Tuning a minibinder against a Tol-Pal thioesterase

The target is the Tol-Pal system-associated acyl-CoA thioesterase from Gammaproteobacteria: MATDSPFIWTVRVYYEDTDCGGVVYHTAYLRFMERARTEWLRKYGFEQDSLLRDNILFAVHSLEVQYHRPARFNDLLEVSVEIDCKTPASLTFAQKIQHSEFDSLLCSARVKVVCLSADRFRPCKMPASINKEIFGEY

The starting design is a helical minibinder of 94 residues: SKYSEEDRELVERYLKVIAKLALEELKPVFERYASVARRFMRGEASYEEVREAYRAVMRKVAENKESEKYVSAVSAMERLSDLLDRLERAAANQ

Predicted starting complex, target first:
Amino acid sequence: MATDSPFIWTVRVYYEDTDCGGVVYHTAYLRFMERARTEWLRKYGFEQDSLLRDNILFAVHSLEVQYHRPARFNDLLEVSVEIDCKTPASLTFAQKIQHSEFDSLLCSARVKVVCLSADRFRPCKMPASINKEIFGEY
Amino acid sequence: SKYSEEDRELVERYLKVIAKLALEELKPVFERYASVARRFMRGEASYEEVREAYRAVMRKVAENKESEKYVSAVSAMERLSDLLDRLERAAANQ
């Protein structure tokens, strides 16, 4: 029951992610986390393009982030995704970024995303298909 | 036209979402990107022009200390950039 590993997405740090000294910008960690959440959705068969065509957008509502140690150019990072809690219109993720070669936590976050109607930019319930396929709610 | 109506509609939907998410500081550089992206979809701009406009936005984002405010807009831009790349590759392949 508690044997499931969190979803892990691997990211290579490029120069565009770093300042002139090769140290990763704080914004880049947040982008890596968003990529990981996007790939987490894709794992269950939900592509963000298709969701947007169906008028569904997930947007960050709030974010708690702790920056523990810097990542640098060309580092290979592992970005985790776990669901902390959900409501009918929101998901709260717990995410960590660790260096792939060293046992080193670089960044951790709690990220609440809200399901919005893309045309009106207002909260709406997540599609039934997401509840069924990801959460088993028939 | 070179791209399907469905793809043109999706690109425009991304651009409208990003415009709603973009903070004031990003709006000028985003508007230039949006112009290039629309021209690209009409066959009036090269993919290289799209890539250069994308880089300009990312440089502006990297300069901003309040990075958390940009997360959703930048994420939508990354998804749109990936879509445009896929459309370019598909057009080259027939």

The site spans helices, strands and loops of the target. One helical stretch presents Thr27 and Leu30 beside the charged Arg31, Glu34 and Arg35, with the strand residues Val60 and Leu63 nearby. Another presents Gln48, Asp49, Leu52 and Arg53. The binder engages this surface mainly through its first and fourth helices.

All structures and changes in binding here are computational predictions, unconfirmed by measurement. Each variant is compared with the template, the best design up to that point.

Problem: Might the Arg79Tyr and Arg86Asn variant be expected to bind more poorly?

Solution: Yes, poorer binding is expected. In the binder's fourth helix, Arg79 forms a salt bridge with target Glu34, and Arg86 with target Asp49. Tyr79 hydrogen-bonds to the target's Glu34, Thr38 and Gln48, while Asn86 makes no lasting contact. Neutral groups apparently fall short against these acids, though the mutations cannot be judged separately. The starting design remains the template.

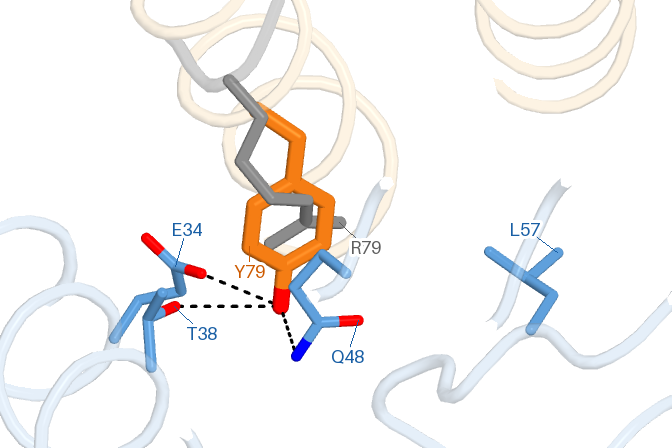
Arg79Tyr beside target Glu34, Thr38 and Gln48, with the old side chain in gray, the new one in orange and target residues in blue. Each close-up shows one of several predicted models, with close polar atoms joined by dashes; the description keeps to bonds found in a majority of the models.

Problem: Could Leu10Ser with Glu78Asp boost predicted affinity for the target?

Solution: No, binding is predicted to stay level. Ser10, in the first helix, gives up leucine's contacts with target Asp49, Leu52 and Arg53. In the fourth helix, the shorter Asp78 keeps the salt bridge to target Arg31, loses that to Arg35 and sits near the like-charged Glu34. The contacts do not explain why this costs so little. Neither mutation is kept.

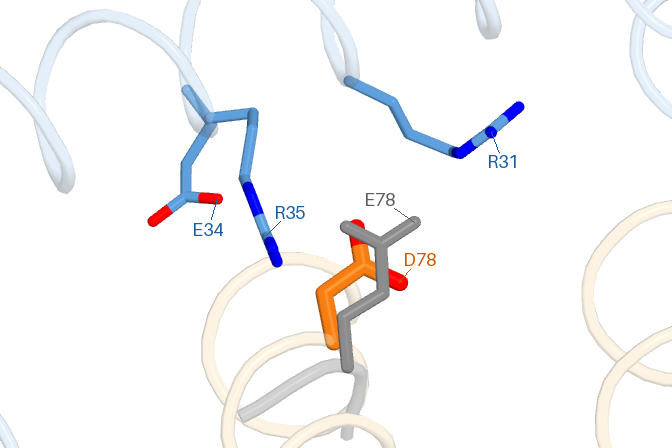
Glu78Asp beside target Arg31, Glu34 and Arg35.

Problem: What does Arg79Gln do to the strength of the complex?

Solution: It is predicted to weaken it greatly, and no reliable binding arrangement emerges. Glutamine can hydrogen-bond, but it is shorter than arginine and has no charge to offer target Glu34. Either difference could matter.

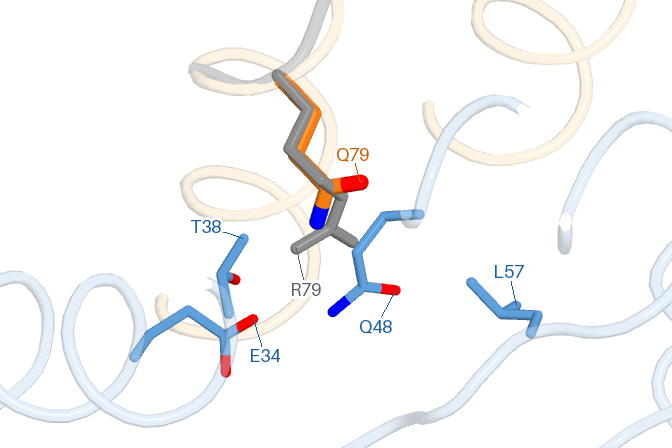
Arg79Gln laid onto the template's pose, near target Glu34, Thr38 and Gln48.

Problem: Might the Arg86Ile variant be expected to bind more poorly?

Solution: Yes, much poorer binding is expected, with no dependable placement on the target. Isoleucine cannot replace the salt bridge to target Asp49. The earlier variant containing Asn86 also lacks that bridge yet suffers less, so a hydrophobic group here may carry an extra cost.

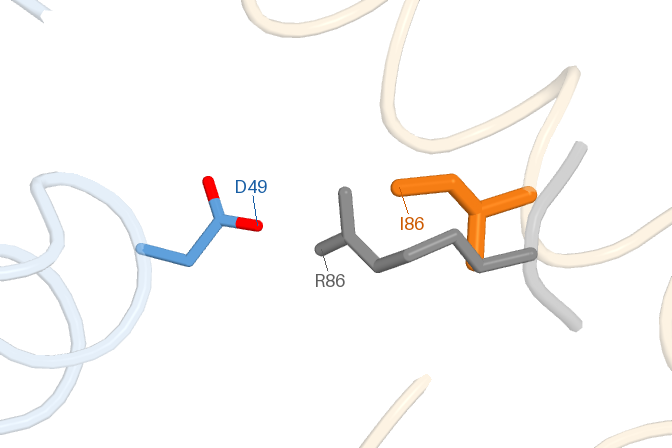
Arg86Ile beside target Asp49.

Problem: Could Arg13Trp with Val17Ser boost predicted affinity?

Solution: No, the pair is predicted to reduce binding sharply, leaving the binder's position uncertain. In the template's first helix, Arg13 hydrogen-bonds to the backbone of target Leu52 and Arg53, and Val17 rests against target Leu57. A rigid tryptophan may be unable to reproduce those bonds, and serine offers little nonpolar surface. Either could be responsible.

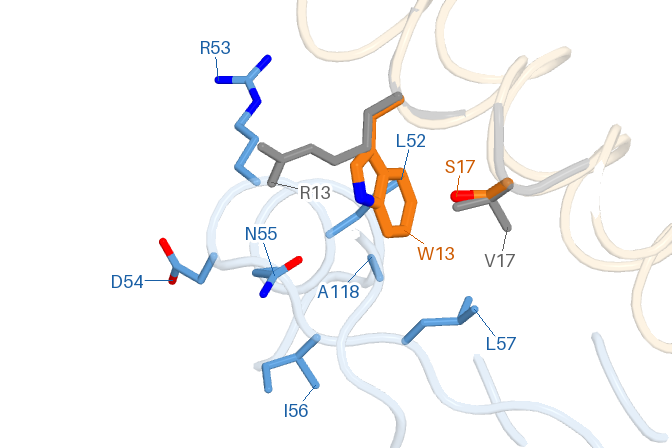
Arg13Trp and Val17Ser laid onto the template's pose, near target Leu52, Arg53 and Leu57.

Problem: What does Arg79Thr do to the strength of the complex?

Solution: It weakens the modelled complex severely. Where arginine pairs with target Glu34 and lies against Gln48, threonine only grazes those residues and Asp49. As with glutamine, polarity alone seems insufficient.

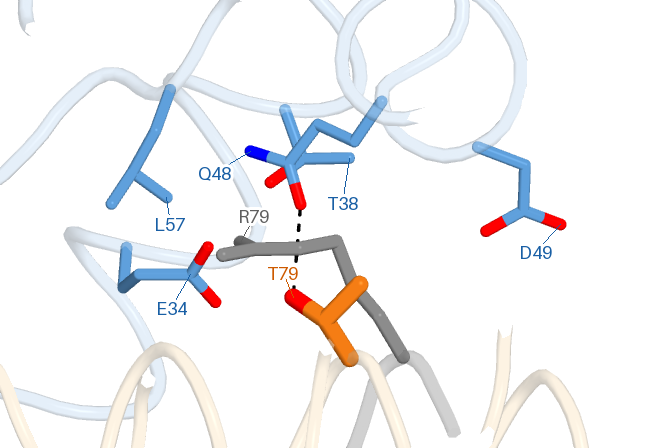
Arg79Thr near target Glu34, Gln48 and Asp49.

Problem: Might the Glu6Asp variant be expected to bind more poorly?

Solution: No, predicted binding is similar. Glu6, early in the first helix, forms a salt bridge with target Arg53, whereas Asp6 hydrogen-bonds to it through its own backbone. That bridge appears dispensable. The template is unchanged.

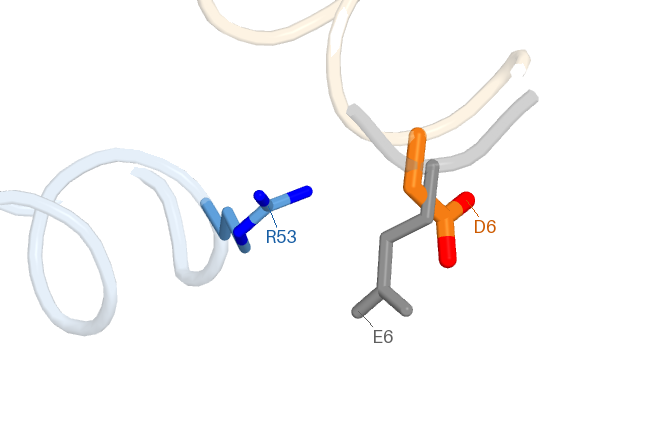
Glu6Asp beside target Arg53.

Problem: Could Val71Ala boost predicted affinity?

Solution: Yes, it is predicted to boost binding substantially. Val71, in the fourth helix, presses against target Leu30, while alanine only brushes Leu30, Val60 and Leu63. Contacts appear elsewhere: binder Ser72 settles against target Val60, binder Glu78 lies against target Glu34, and binder Arg55 forms a salt bridge with target Glu16. Removing a branched side chain may let the helix seat better, and alanine also favors helical structure. This variant becomes the template.

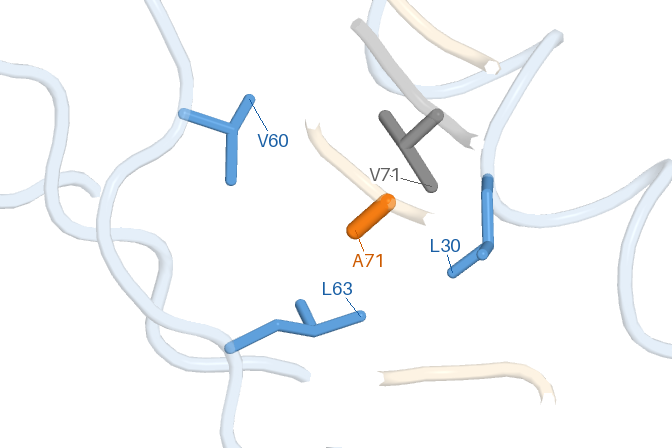
Val71Ala near target Leu30, Val60 and Leu63.

Problem: What does Glu6Phe do to the strength of the complex?

Solution: Nothing notable is predicted. In the new template, Glu6 hydrogen-bonds to target Arg53 through its backbone, while phenylalanine lies against that arginine instead. With an aromatic ring and either acid all tolerated, this side chain seems to matter little. The mutation is not kept.

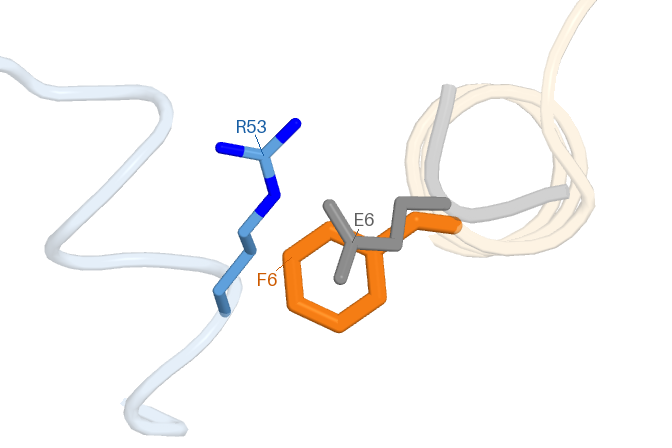
Glu6Phe beside target Arg53.

Problem: Might the Arg79Ala variant be expected to bind more poorly?

Solution: Yes, far poorer binding is expected. In this template, Arg79 pairs with target Glu34 and hydrogen-bonds to both Gln48 and the backbone of Phe58. Alanine retains only a faint contact with Gln48. Trimming a side chain helps at binder position 71, but here it removes a link between the target's helices and a strand.

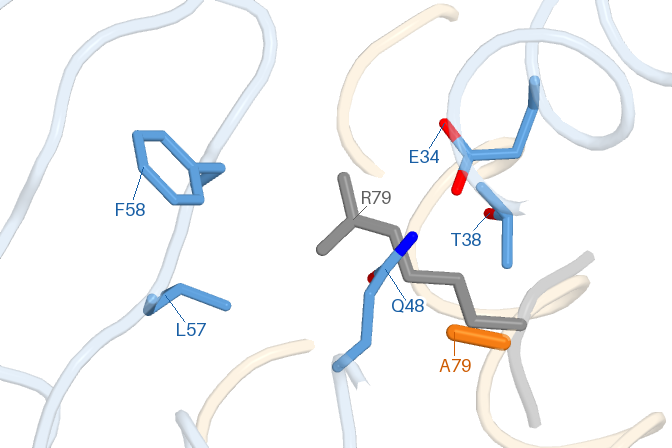
Arg79Ala near target Glu34, Gln48 and Phe58.

Problem: Could Ser72Ala with Val74Ile boost predicted affinity?

Solution: Yes, the pair is expected to boost binding. Both positions lie in the fourth helix. Ala72 loses serine's hydrogen bond to the backbone of target Val60 but stays against that residue. Ile74 keeps valine's contact with target Arg31 and extends to Thr27 and Leu30. Broader nonpolar contact is a plausible cause, though neither mutation is tested alone. Both join Ala71 in the template.

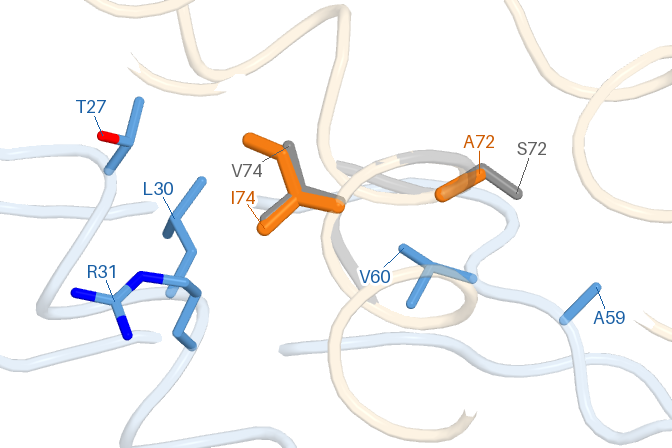
Ser72Ala and Val74Ile beside target Thr27, Leu30, Arg31 and Val60.

Problem: What does Val61Ile do to the strength of the complex?

Solution: It leaves the predicted strength about the same. Val61, in the third helix, rests against target Thr27, which the larger isoleucine only skims. Binder Arg55 also loses its salt bridge with target Glu16, at no evident cost. The template keeps valine.

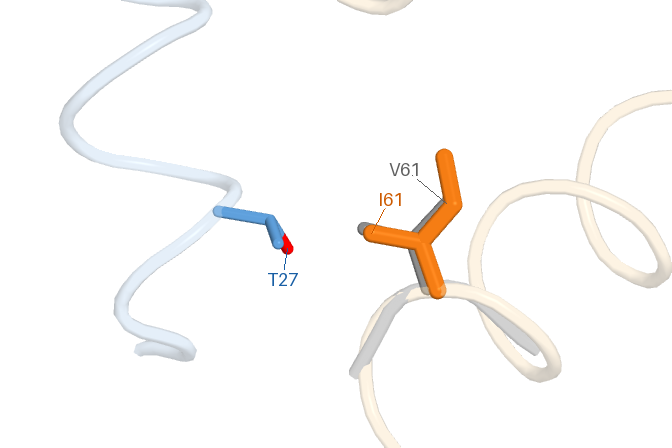
Val61Ile beside target Thr27.

Problem: Might the Arg86Leu variant be expected to bind more poorly?

Solution: Yes, much poorer binding is expected. The salt bridge to target Asp49 disappears, leucine finds no stable partner, and the binder shifts. Binder Glu78 gains a bridge to target Arg37, but binder Leu10 leaves target Leu52 and binder Glu68 leaves target Leu63. Together with the isoleucine result, this suggests that Arg86 helps hold the binder in position.

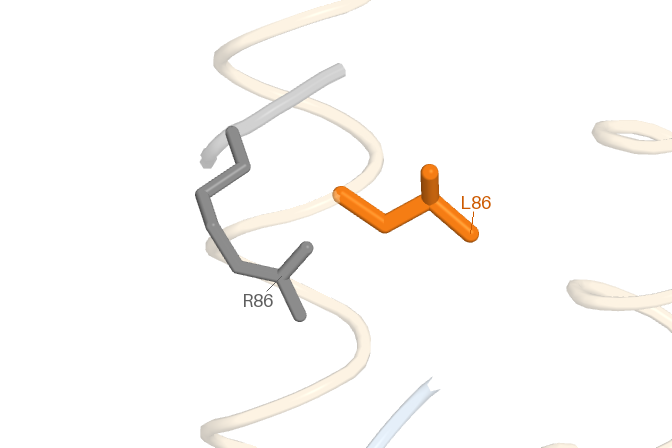
Arg86Leu with the old binder laid onto the new pose, and no target residue close enough to be drawn.

Problem: Could Tyr14Leu with Arg51His boost predicted affinity?

Solution: No, the pair is predicted to reduce binding greatly. Leu14, in the first helix, preserves contact with target Leu52 but lacks the hydroxyl that bonds to Asp49. In the third helix, His51 turns a salt bridge with target Glu16 into a hydrogen bond. Binder Glu68 also loses hold of target Tyr67. Each mutation takes something from a target acid, and their shares of the loss are unknown.

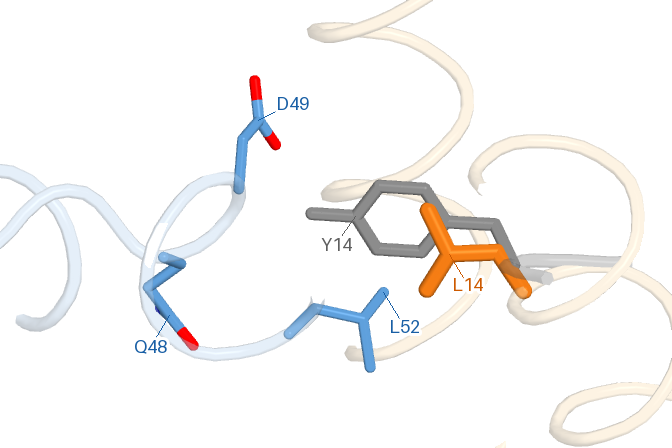
Tyr14Leu beside target Gln48, Asp49 and Leu52.

Problem: What does Ser75Ile with Arg79Leu do to the strength of the complex?

Solution: The pair is predicted to weaken it drastically, and no credible arrangement is found. Binder Ser75 hydrogen-bonds to target Glu34 and Arg37, one helical turn from Arg79. Hydrophobic replacements would deprive those charged groups of partners. Since losing Arg79 alone can be so damaging, the effect of Ile75 remains unclear.

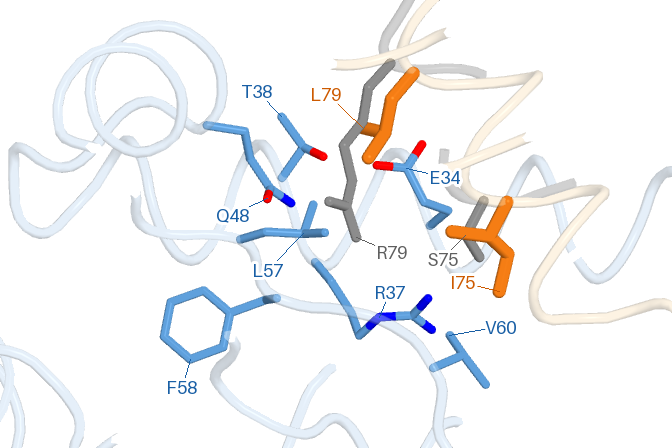
Ser75Ile and Arg79Leu near target Glu34, Arg37, Gln48 and Phe58.

Problem: Might the Lys27Arg and Ser67Val variant be expected to bind more poorly?

Solution: No, similar binding is expected. Binder position 27, in the second helix, makes no persistent target contact with either side chain. In the fourth helix, Val67 lies more firmly against target His26 and Thr27 than serine does, but binder Glu68 loses its packing against target Tyr67. These changes may offset each other. Neither mutation is kept.

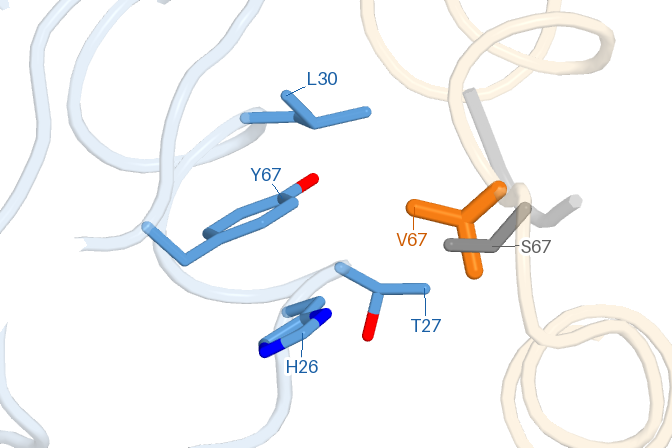
Ser67Val beside target His26, Thr27, Leu30 and Tyr67.

Problem: Could Arg79Lys with Leu83Tyr boost predicted affinity?

Solution: No, computed binding stays level. Lys79 still lies against target Glu34 and Gln48 and bonds to the Phe58 backbone, although the salt bridge and the hydrogen bond to Gln48 are gone. One turn along, Leu83 scarcely reaches target Asp49, whereas Tyr83 rests against it and hydrogen-bonds to target Arg53. Lysine's length and charge may make it a workable substitute, or tyrosine may be covering a loss. The template stays as it is.

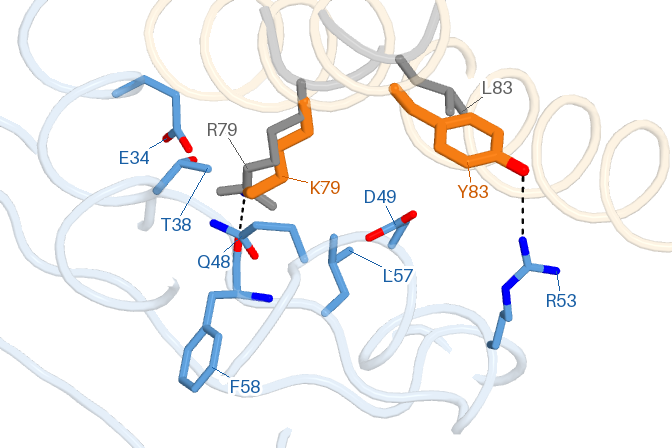
Arg79Lys and Leu83Tyr near target Glu34, Gln48, Asp49, Arg53 and Phe58.

Problem: What does Ala72Ile do to the strength of the complex?

Solution: It weakens the modelled complex. Both side chains contact target Val60, and binder Val17 even gains contact with target Phe121, so the contacts alone do not explain the result. Serine and alanine are both accommodated here, suggesting that isoleucine is too bulky so close to the strand. Alanine stays.

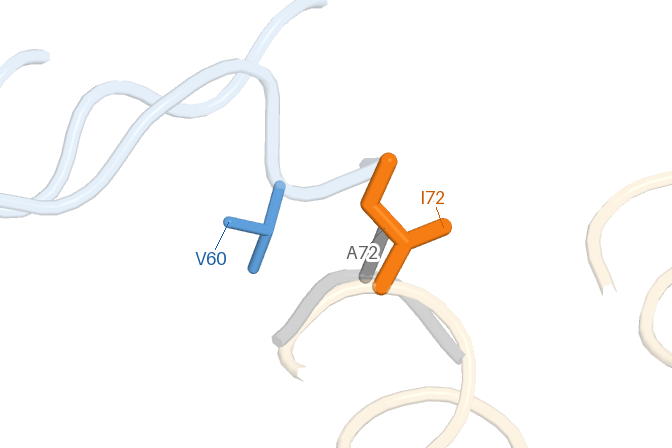
Ala72Ile beside target Val60.

Problem: Might the Ala73Glu variant be expected to bind more poorly?

Solution: No, predicted binding is similar. Although it lies between the interface residues Ala72 and Ile74 of the binder, position 73 makes no lasting target contact as either alanine or glutamate. The added charge presumably points away from the interface, and the mutation is not kept.

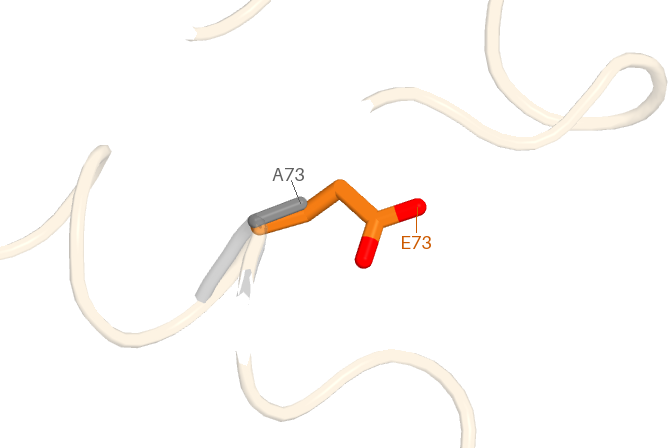
Ala73Glu, with no target residue close enough to be drawn.

The best design overall carries Val71Ala, Ser72Ala and Val74Ile. It has a confidently modelled interface and is predicted to bind far better than the starting design. Its sequence is: SKYSEEDRELVERYLKVIAKLALEELKPVFERYASVARRFMRGEASYEEVREAYRAVMRKVAENKESEKYAAAISAMERLSDLLDRLERAAANQ

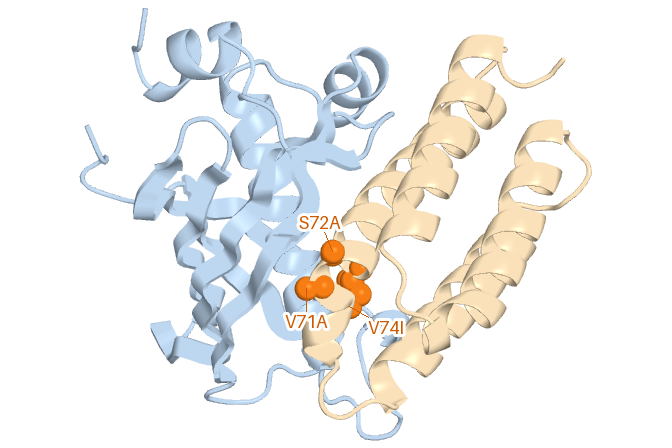
The final complex, with the target in pale blue, the binder in pale orange and the side chains that differ from the start as orange spheres.

The predictions favor a fourth helix that fits closely against the target's nonpolar patch. That means small side chains at binder positions 71 and 72, near target Leu30 and Val60, accompanied by isoleucine at 74 to reach across Thr27, Leu30 and Arg31. Alanine at 71 gives the clearest single gain, while branched side chains at 71 or 72 are disfavored.

Farther along that helix, the predictions favor long, positively charged side chains. Binder Arg79 engages target Glu34, Gln48 and the Phe58 backbone, and binder Arg86 pairs with target Asp49. Short or neutral residues at 79 are best avoided, and lysine holds level only in a variant that also has Tyr83. Hydrophobic residues at 86 fare especially poorly. Binder Ser75 and Glu78 complete this polar region, meeting target Glu34 and Arg37, and Arg31 and Arg35, respectively.

Elsewhere, the predictions favor keeping the binder's hydrogen-bond donors Arg13 and Tyr14, nonpolar Val17 against target Leu57, and Arg51 opposite target Glu16, though these are tested only in pairs. Binder positions 6, 27, 61, 67 and 73 tolerate the substitutions tried but offer no predicted gain.